# Reading a nanobody interface with a Pseudomonas DUF3630 protein

The target was a DUF3630 domain-containing protein from Pseudomonas, possibly just one domain of it.

Target sequence: MKQLEFEKVGDINSFFPYLCVYFKGESEPFMDVGISEKGVIEFTFYPSKKNVVLSISQWEELSARAQVFLMAELRNKEFE

Starting nanobody sequence: EVQLVESGGGLVQAGGSLRLSCVASGITISDDYLAWYRQPPGNERDWVATIYEELIHYADSVKGRFTVSRDNAKNTLYLQMNSLEPEDTATYYCWDDAYEIWGQGTLVTVSS

The predicted pose of the binder on its target:
């Protein structure tokens, strides 16, 4: 089971960046964590030819990282 | 030299406690996203806990038994492990996301 990696990606057309999620060693993300205009976390899973399999530990890690991402981005907007 | 060094591992009986330390040098960790992971023998590295500012999250398997804390004066991340179970046997690693570095790990063995 491959380790998750996270990369923040800016989007000049969006109020918030999004957080791309990769399996270590893969060049394409399988999902991202976004923040809606109302400040709500949104998970977007990308279409793929093969199943995406996450352990319960990976699911918990993803959730924790998304919450940190939301807090950090809301604080960044406060200081703009 | 930039590094993280874990310590405090050892052999402990089930139900016992250990306190792990992760001392940073060459960097300051006070504002960083920090995490504990563990790698059981023969398995992949699993997420254990995260601390970022006042936010602390735990994997369900350790919640209520493990506590993360940070001492900024000592540039050290801690993991207090209580009510240890044999399933907690693993090499424990700390991670600093800002610098993308791991420690060398410290082995915890919980005997039944």
């Amino acid at each position: 089971m491959k380790q998750l990696e996270f990369e923040k990606v800016g989007d000049i057309n969006s109020f918030f960046p999004y957080l791309c999620v990769y399996f270590k060693g893969e060049s394409e993300p399988f999902m991202d964590v976004g923040i809606s205009e109302k400040g709500v976390i949104e998970f977007t899973f990308y279409p793929s030819k093969k199943n995406v399999v996450l352990s319960i530990s990976q699911w918990e890690e993803l959730s924790a990282r998304a919450q940190v991402f939301l807090m950090a981005e809301l604080r960044n907007k406060e200081f703009e | 030299e930039v590094q993280l060094v874990e310590s405090g591992g050892g052999l402990v009986q089930a139900g016992g406690s250990l306190r792990l330390s992760c001392v940073a040098s060459g960097i300051t960790i006070s504002d960083d996203y920090l995490a504990w992971y563990r790698q059981p023998p023969g398995n992949e590295r699993d997420w254990v806990a995260t601390i970022y500012e006042e936010l602390i999250h735990y994997a369900d398997s350790v919640k209520g038994r493990f506590t993360v804390s940070r001492d900024n004066a000592k540039n050290t991340l801690y993991l207090q492990m209580n009510s240890l179970e044999p399933e907690d046997t693993a090499t424990y690693y700390c991670w600093d996301d800002a610098y993308e570095i791991w420690g060398q790990g410290t082995l915890v063995t919980v005997s039944s």

Residues are numbered sequentially along each chain, not by an antibody scheme. Every structure and outcome here reflects a computed view of the interface rather than an experiment.

The starting binder lay along a helical stretch of the target. In the framework, its Tyr37 hydrogen-bonded to target Glu61, its Trp47 rested on target Glu60, Glu61 and Ala64, and its Asp60 made a backbone hydrogen bond with target Glu60. Binder Tyr33 in CDR1 and Tyr52, Leu55 and His57 in CDR2 covered a largely nonpolar patch around target Ala64, Val68 and Met71. Salt bridges flanked it, from binder Asp97 in CDR3 to target Arg65, and from binder Glu53 and Glu54 to target Arg75.

All substitutions were in the binder, each made on the best design so far, the current lead.

## Round 1

Versus the starting design, the Tyr52→Gly and His57→Val variant was predicted to bind about equally well. Gly52 gave up target Met71 and only grazed Val68, while Val57 kept target Ala64 but not Gln67. Binder Glu53 also lost its salt bridge. New packing by binder Thr50, Glu54 and Leu55 may have compensated, and the lead stayed.

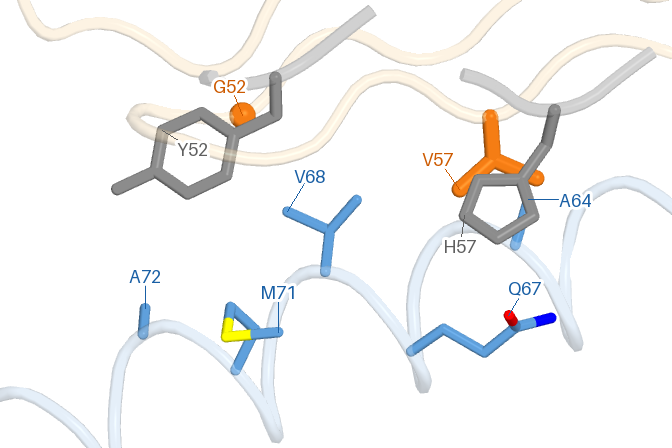
His57→Val and Tyr52→Gly near target Ala64, Val68 and Met71, with old side chains gray, new ones orange and target residues blue. Throughout, dashed lines are the polar contacts of just the one model drawn; the text follows the consensus of the predictions, so the two can differ.

## Round 2

The predicted outcome of Leu55→Ser, His57→Phe and Glu100→Lys was an improvement in binding. Phe57 kept histidine's contacts with target Ala64 and Gln67 and added Val68 and Met71. Ser55 retained only target Met71, Lys100 in CDR3 newly brushed target Phe6, and binder Glu54 lost its salt bridge. A hydrophobic ring on a nonpolar patch was a plausible reason, though it was not isolated. All three were carried forward as the current lead.

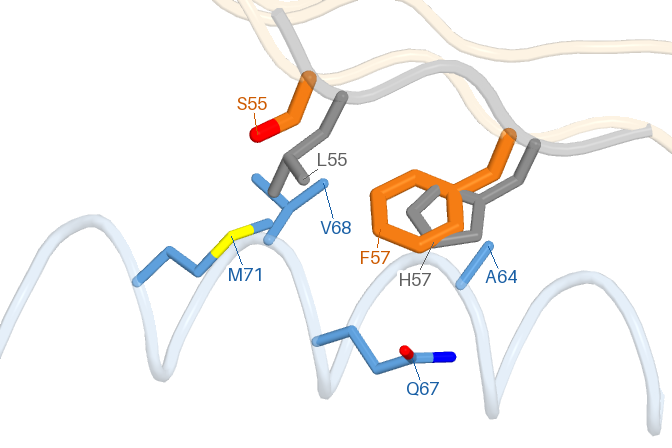
His57→Phe and Leu55→Ser beside target Ala64, Gln67, Val68 and Met71.

## Round 3

Under Tyr33→Trp and Glu53→Asp, predicted affinity moved sharply downward. Trp33 still lay against target Arg65 and Val68, and Asp53 still paired with target Arg75. The contacts did not explain the loss, although a bulkier ring or a shorter acid might have strained the fit.

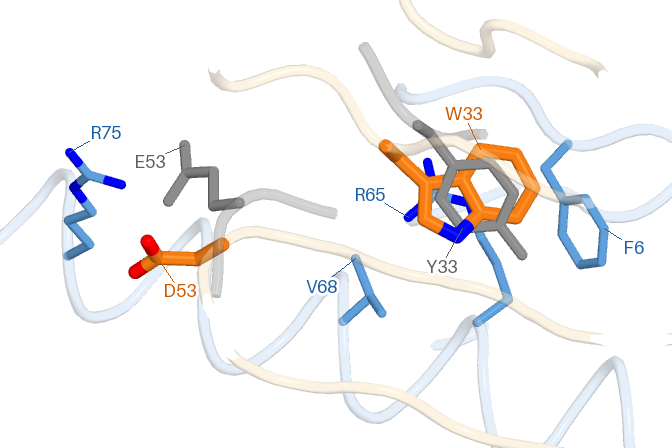
Tyr33→Trp and Glu53→Asp with target Phe6, Arg65, Val68 and Arg75.

## Round 4

When Tyr52→Asp and Glu53→Ala were put into the binder, predicted affinity held. Asp52 touched target Val68, as tyrosine had. Ala53 could not pair with target Arg75, but binder Glu54 took over, suggesting that neighboring acids could stand in for each other. The lead was unchanged.

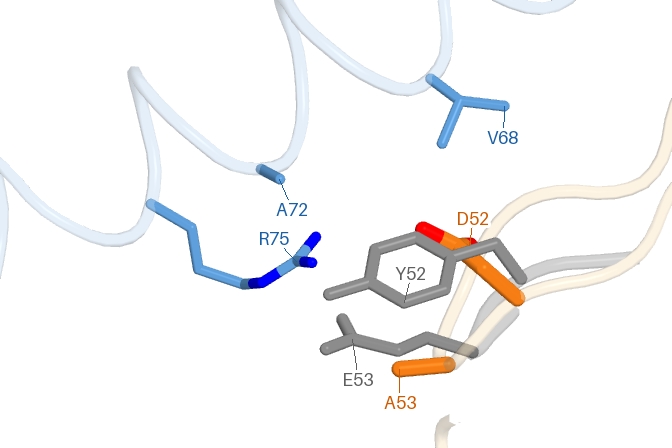
Tyr52→Asp and Glu53→Ala near target Val68, Ala72 and Arg75.

## Round 5

The Tyr52→Phe and Glu53→Asn variant was computed to bind much like the current lead, and did not replace it. Phe52 kept the contact with target Val68. Asn53 lost the salt bridge to target Arg75, this time with no replacement, so that ion pair appeared dispensable.

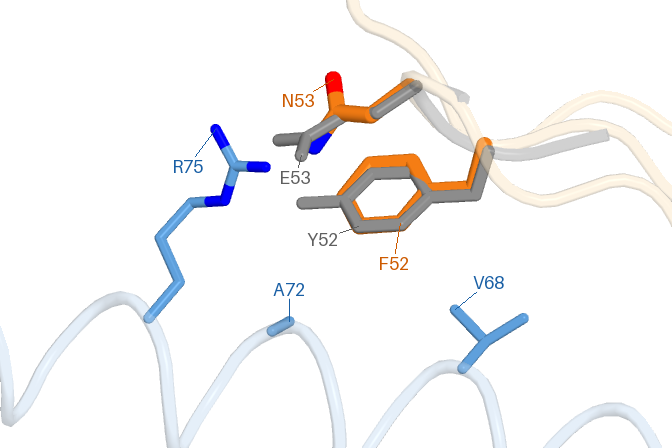
Tyr52→Phe and Glu53→Asn near target Val68, Ala72 and Arg75.

## Round 6

With the current lead as the baseline, Tyr33→Phe and Asp97→Ser greatly lowered predicted affinity. Phe33 preserved the packing on target Arg65 and Val68, but Ser97 abandoned the salt bridge to Arg65. Binder Asp46 and Trp47 lost their contacts with target Ser57, while binder Arg45 gained target Gln3. The missing charge was a natural suspect, though the missing tyrosine hydroxyl could also have mattered.

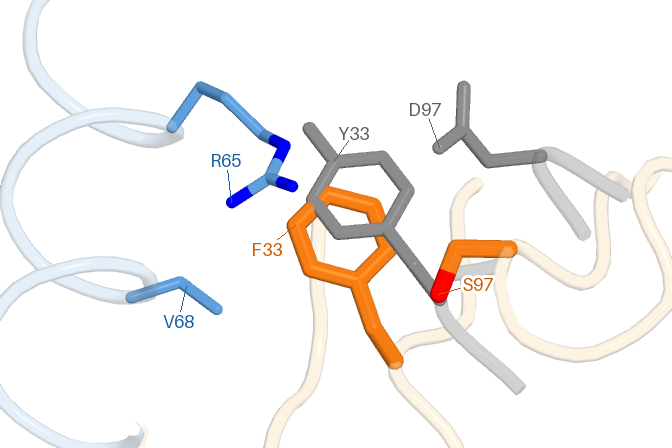
Tyr33→Phe and Asp97→Ser beside target Arg65 and Val68.

## Round 7

Versus the current lead, the Tyr33→Lys, Tyr52→Asn and Ser55→Thr variant was predicted to be a far weaker binder. No reliable bound arrangement emerged, so its contacts could not be read. Two rings that had covered target Val68 were gone, and lysine may have brought a positive charge too near target Arg65.

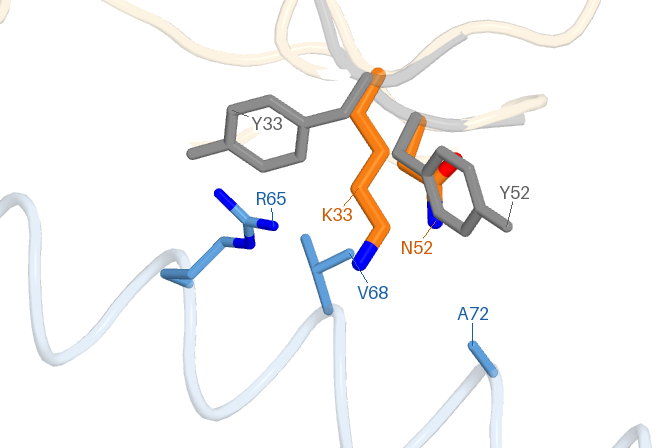
Tyr33→Lys and Tyr52→Asn, overlaid on the earlier design's pose, near target Arg65, Val68 and Ala72.

## Round 8

The expected outcome of Tyr33→Lys and Phe57→Ile was a large loss of binding. Again the binder could not be placed with confidence. Lys33 recurred, consistent with repulsion from target Arg65, but isoleucine also removed the ring spanning target Ala64 to Met71.

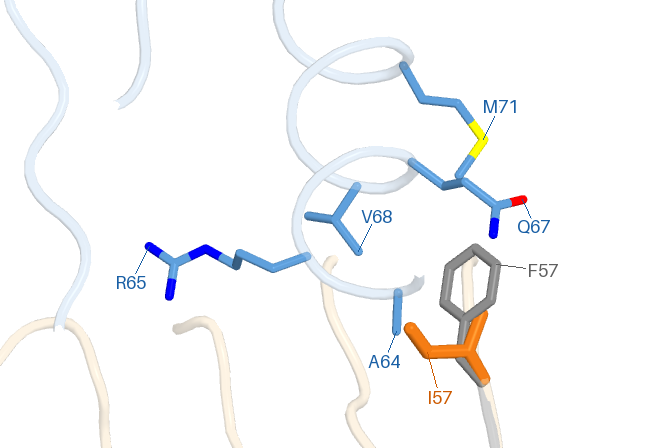
Phe57→Ile, overlaid on the earlier design's pose, with target Ala64, Arg65, Val68 and Met71.

## Round 9

Under Tyr52→Met and Ala59→His, modelled affinity dropped steeply. Met52 stayed on target Val68. In CDR2, Ala59 had only skimmed target Glu60, whereas His59 hydrogen-bonded to it and packed on it and on target Ser57, which binder Asp46 no longer touched. Added contacts were no guarantee of benefit, perhaps because position 59 had little room.

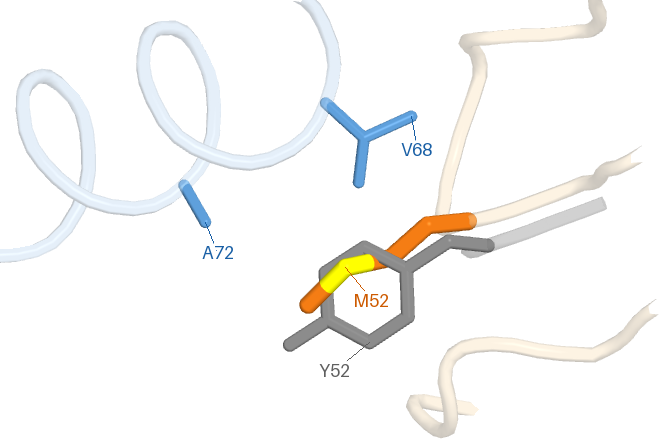
Tyr52→Met beside target Val68 and Ala72.

## Round 10

When Tyr52→Leu and Trp95→Thr were introduced, predicted affinity fell a long way. Leu52 still met target Val68, and binder Lys100 even gained a hydrogen bond to the backbone of target Phe6. Neither residue at position 95, in CDR3, touched the target steadily. The contacts left the loss unexplained, though the tryptophan may have supported the binder's own structure.

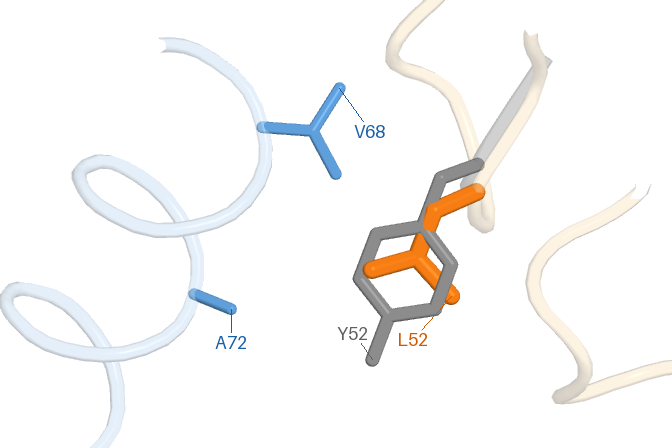
Tyr52→Leu beside target Val68 and Ala72.

## Round 11

The Tyr33→Ser, Phe57→Tyr and Lys100→Asp variant was predicted to bind more weakly than the current lead. Ser33 left target Arg65 and hardly reached Val68, and Asp100 lost the light touch on target Phe6. Tyr57 kept all of phenylalanine's partners, while binder Asp46 and Trp47 lost their contacts with target Ser57. The cost could not be assigned to one substitution.

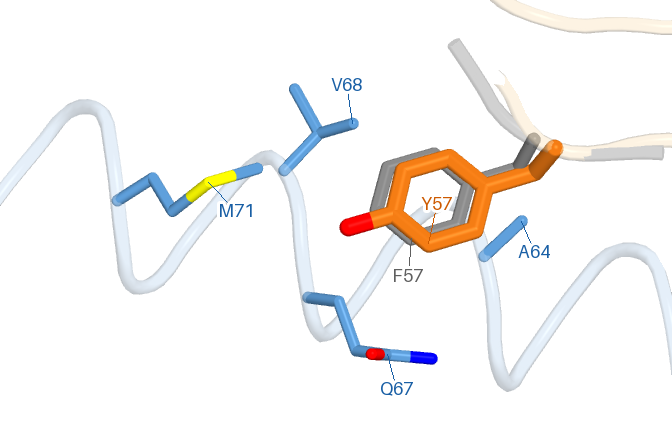
Phe57→Tyr with target Ala64, Gln67, Val68 and Met71.

## Round 12

With the current lead as the baseline, Tyr33→Phe, Tyr52→His and Ala59→Glu cut predicted affinity severely. Both new rings kept their predecessors' contacts, but Glu59 placed a negative charge beside target Glu60, already close to binder Asp60. Repulsion was plausible, as was crowding at position 59, and Phe33 remained a possible contributor.

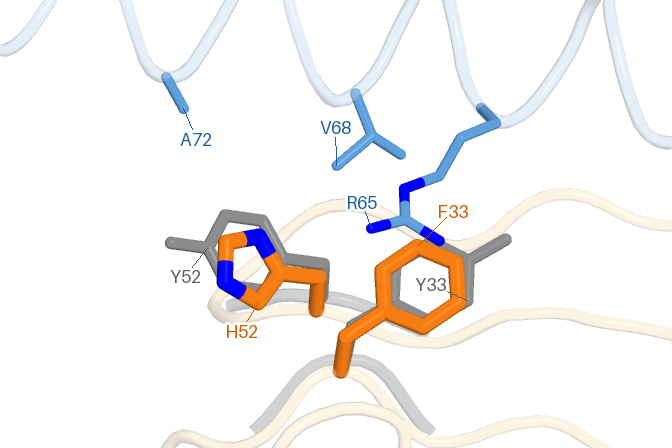
Tyr33→Phe and Tyr52→His near target Arg65, Val68 and Ala72.

## Round 13

Versus the current lead, the Phe57→Met, Ala59→Arg and Lys100→Trp variant was computed to bind far more weakly. Met57 lost target Val68 and Met71, and Trp100 merely grazed target Glu5 and Phe6. Arg59 formed a salt bridge with target Glu60, but binder Trp47 and Asp60 lost their backbone hydrogen bonds and binder Asp46 left target Ser57. Losses had now accompanied neutral, acidic and basic replacements for Ala59, pointing to size more than charge.

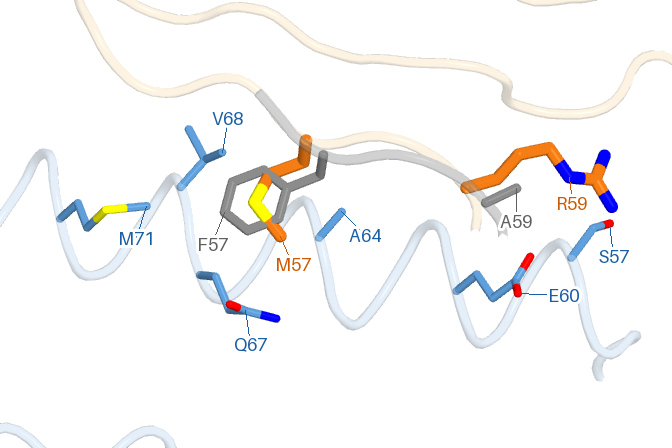
Phe57→Met and Ala59→Arg with target Ser57, Glu60, Ala64, Val68 and Met71.

## Round 14

The predicted outcome of Tyr33→Ser and Glu53→His was a gain in binding. His53 traded the salt bridge for a hydrogen bond and packing against target Arg75, and binder Tyr52 now reached that arginine too. Rings can lie favorably against arginine's flat guanidinium group, which may have helped. As in Round 11, Ser33 scarcely met target Val68 and the contacts of binder Asp46 and Trp47 with target Ser57 disappeared, so the value of serine alone stayed unclear. Both substitutions entered the new current lead.

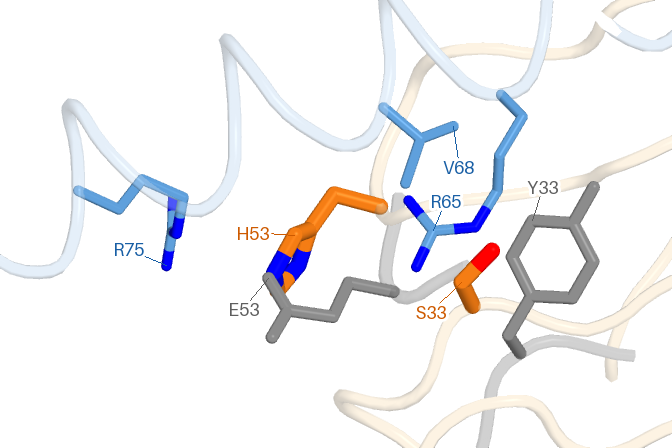
Glu53→His and Tyr33→Ser with target Arg65, Val68 and Arg75.

## Round 15

Under Ser33→Arg and Phe57→Glu, expected affinity moved far downward. The complex had no dependable pose. Arginine probably faced the same charge conflict with target Arg65 as lysine had, while glutamate put a charge where a ring had covered nonpolar surface.

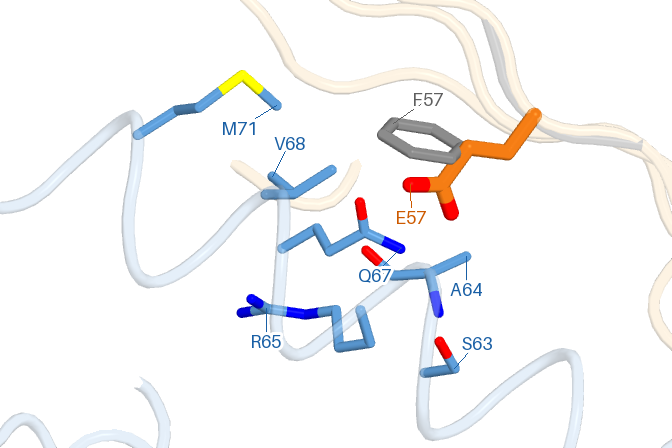
Phe57→Glu, overlaid on the earlier design's pose, near target Ala64, Gln67, Val68 and Met71.

## Round 16

When Ser33→Trp and Tyr52→Met were put in, predicted affinity fell heavily. Trp33 reached target Phe6 and Arg65, and binder Trp47 regained its hydrogen bond to target Ser57. However, Tyr52 had by now spanned target Val68, Met71, Ala72 and Arg75, and methionine kept only Val68. Binder His53 lost its hydrogen bond and binder Ser55 left target Met71, suggesting a loosened CDR2.

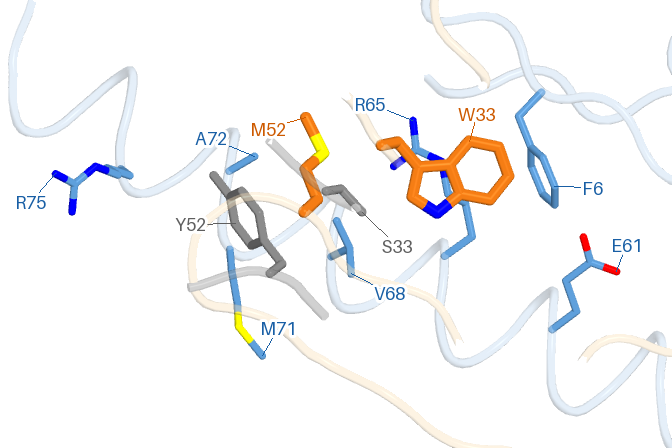
Tyr52→Met and Ser33→Trp with target Phe6, Arg65, Val68, Met71 and Arg75.

## Round 17

The Thr50→Trp, Ser55→Val and Asp97→Tyr variant was predicted to be much weaker than the current lead. It found no convincing placement. Tyr97 removed the acid paired with target Arg65, echoing Round 6. Tryptophan may also have been too large where CDR2's Thr50 had just brushed target Val68, and valine's effect beside target Met71 could not be separated.

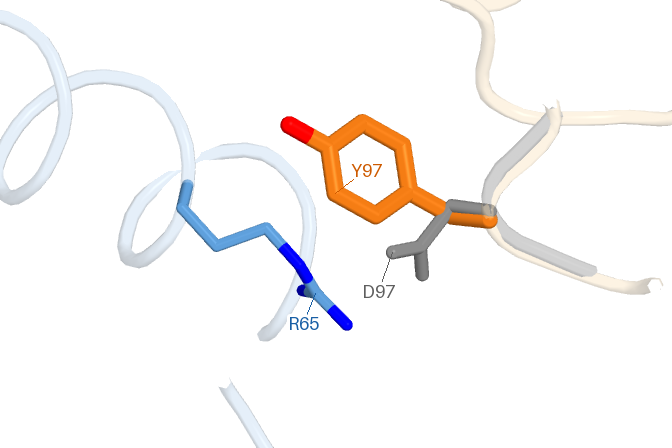
Asp97→Tyr, overlaid on the earlier design's pose, beside target Arg65.

## Round 18

With the current lead as the baseline, Ser33→Val and Phe57→Tyr left predicted affinity about level. Val33 restored packing on target Arg65 and Val68, and binder Lys100 no longer sat close to that like-charged arginine. In exchange, Tyr57 and binder Ser55 lost target Met71, and binder His53 lost its hydrogen bond. These shifts may have cancelled, and the lead stood.

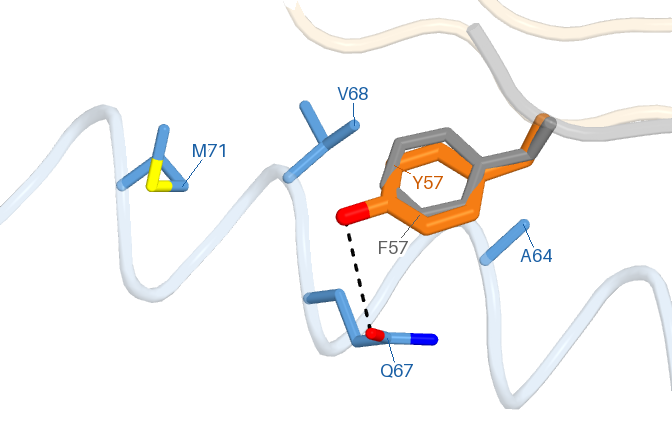
Phe57→Tyr with target Ala64, Gln67, Val68 and Met71.

## Round 19

Versus the current lead, the Tyr52→Pro and Phe57→Tyr variant was expected to bind far more weakly. Its position on the target was too uncertain to give contacts. Since Tyr57 had been tolerated alongside Val33, proline was the likelier cause: it removed a broadly packed ring and could have distorted the CDR2 backbone.

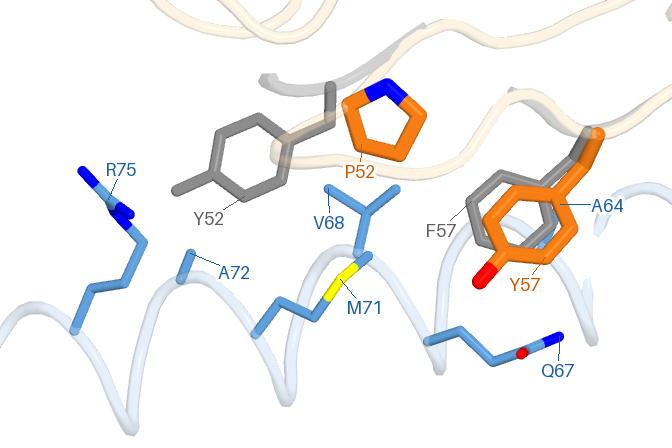
Tyr52→Pro and Phe57→Tyr, overlaid on the earlier design's pose, near target Ala64, Val68, Met71 and Arg75.

## What the target wanted from a binder

The best design came from Round 14 and carried Tyr33→Ser, Glu53→His, Leu55→Ser, His57→Phe and Glu100→Lys. It had a confidently modelled interface and was predicted to bind far better than the start.

Final sequence: EVQLVESGGGLVQAGGSLRLSCVASGITISDDSLAWYRQPPGNERDWVATIYHESIFYADSVKGRFTVSRDNAKNTLYLQMNSLEPEDTATYYCWDDAYKIWGQGTLVTVSS

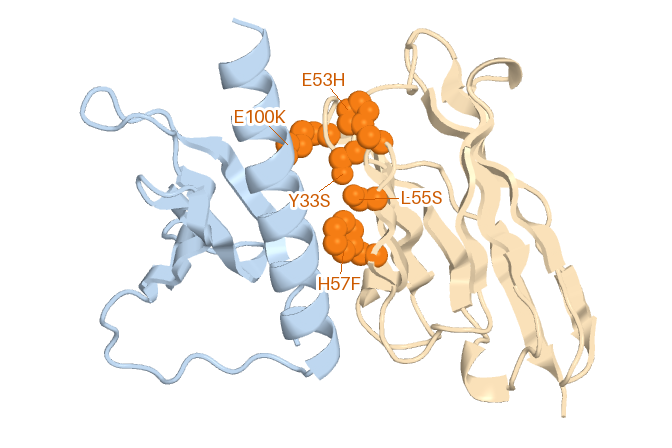
The whole final complex, with the target pale blue, the binder pale orange and side chains that differ from the start as orange spheres.

The predictions favored an aromatic ring at binder position 57, with phenylalanine covering target Ala64, Gln67, Val68 and Met71, and a small Ser55 beside it. They favored binder Tyr52 and His53 together against target Arg75, where a salt bridge seemed optional, and an acid at binder position 97 for target Arg65. Position 52 tolerated glycine, aspartate and phenylalanine in earlier leads, while serine or valine could serve at position 33. Binder Tyr37, Trp47 and Asp60 held the region around target Glu60 and Glu61, but were never varied.

The predictions disfavored variants with lysine, arginine, tryptophan or phenylalanine at binder position 33, a larger residue replacing Ala59, a nonaromatic residue replacing Phe57 or proline at position 52, as well as those lacking Asp97 or Trp95. Because substitutions always came in groups, each of these preferences remained an inference.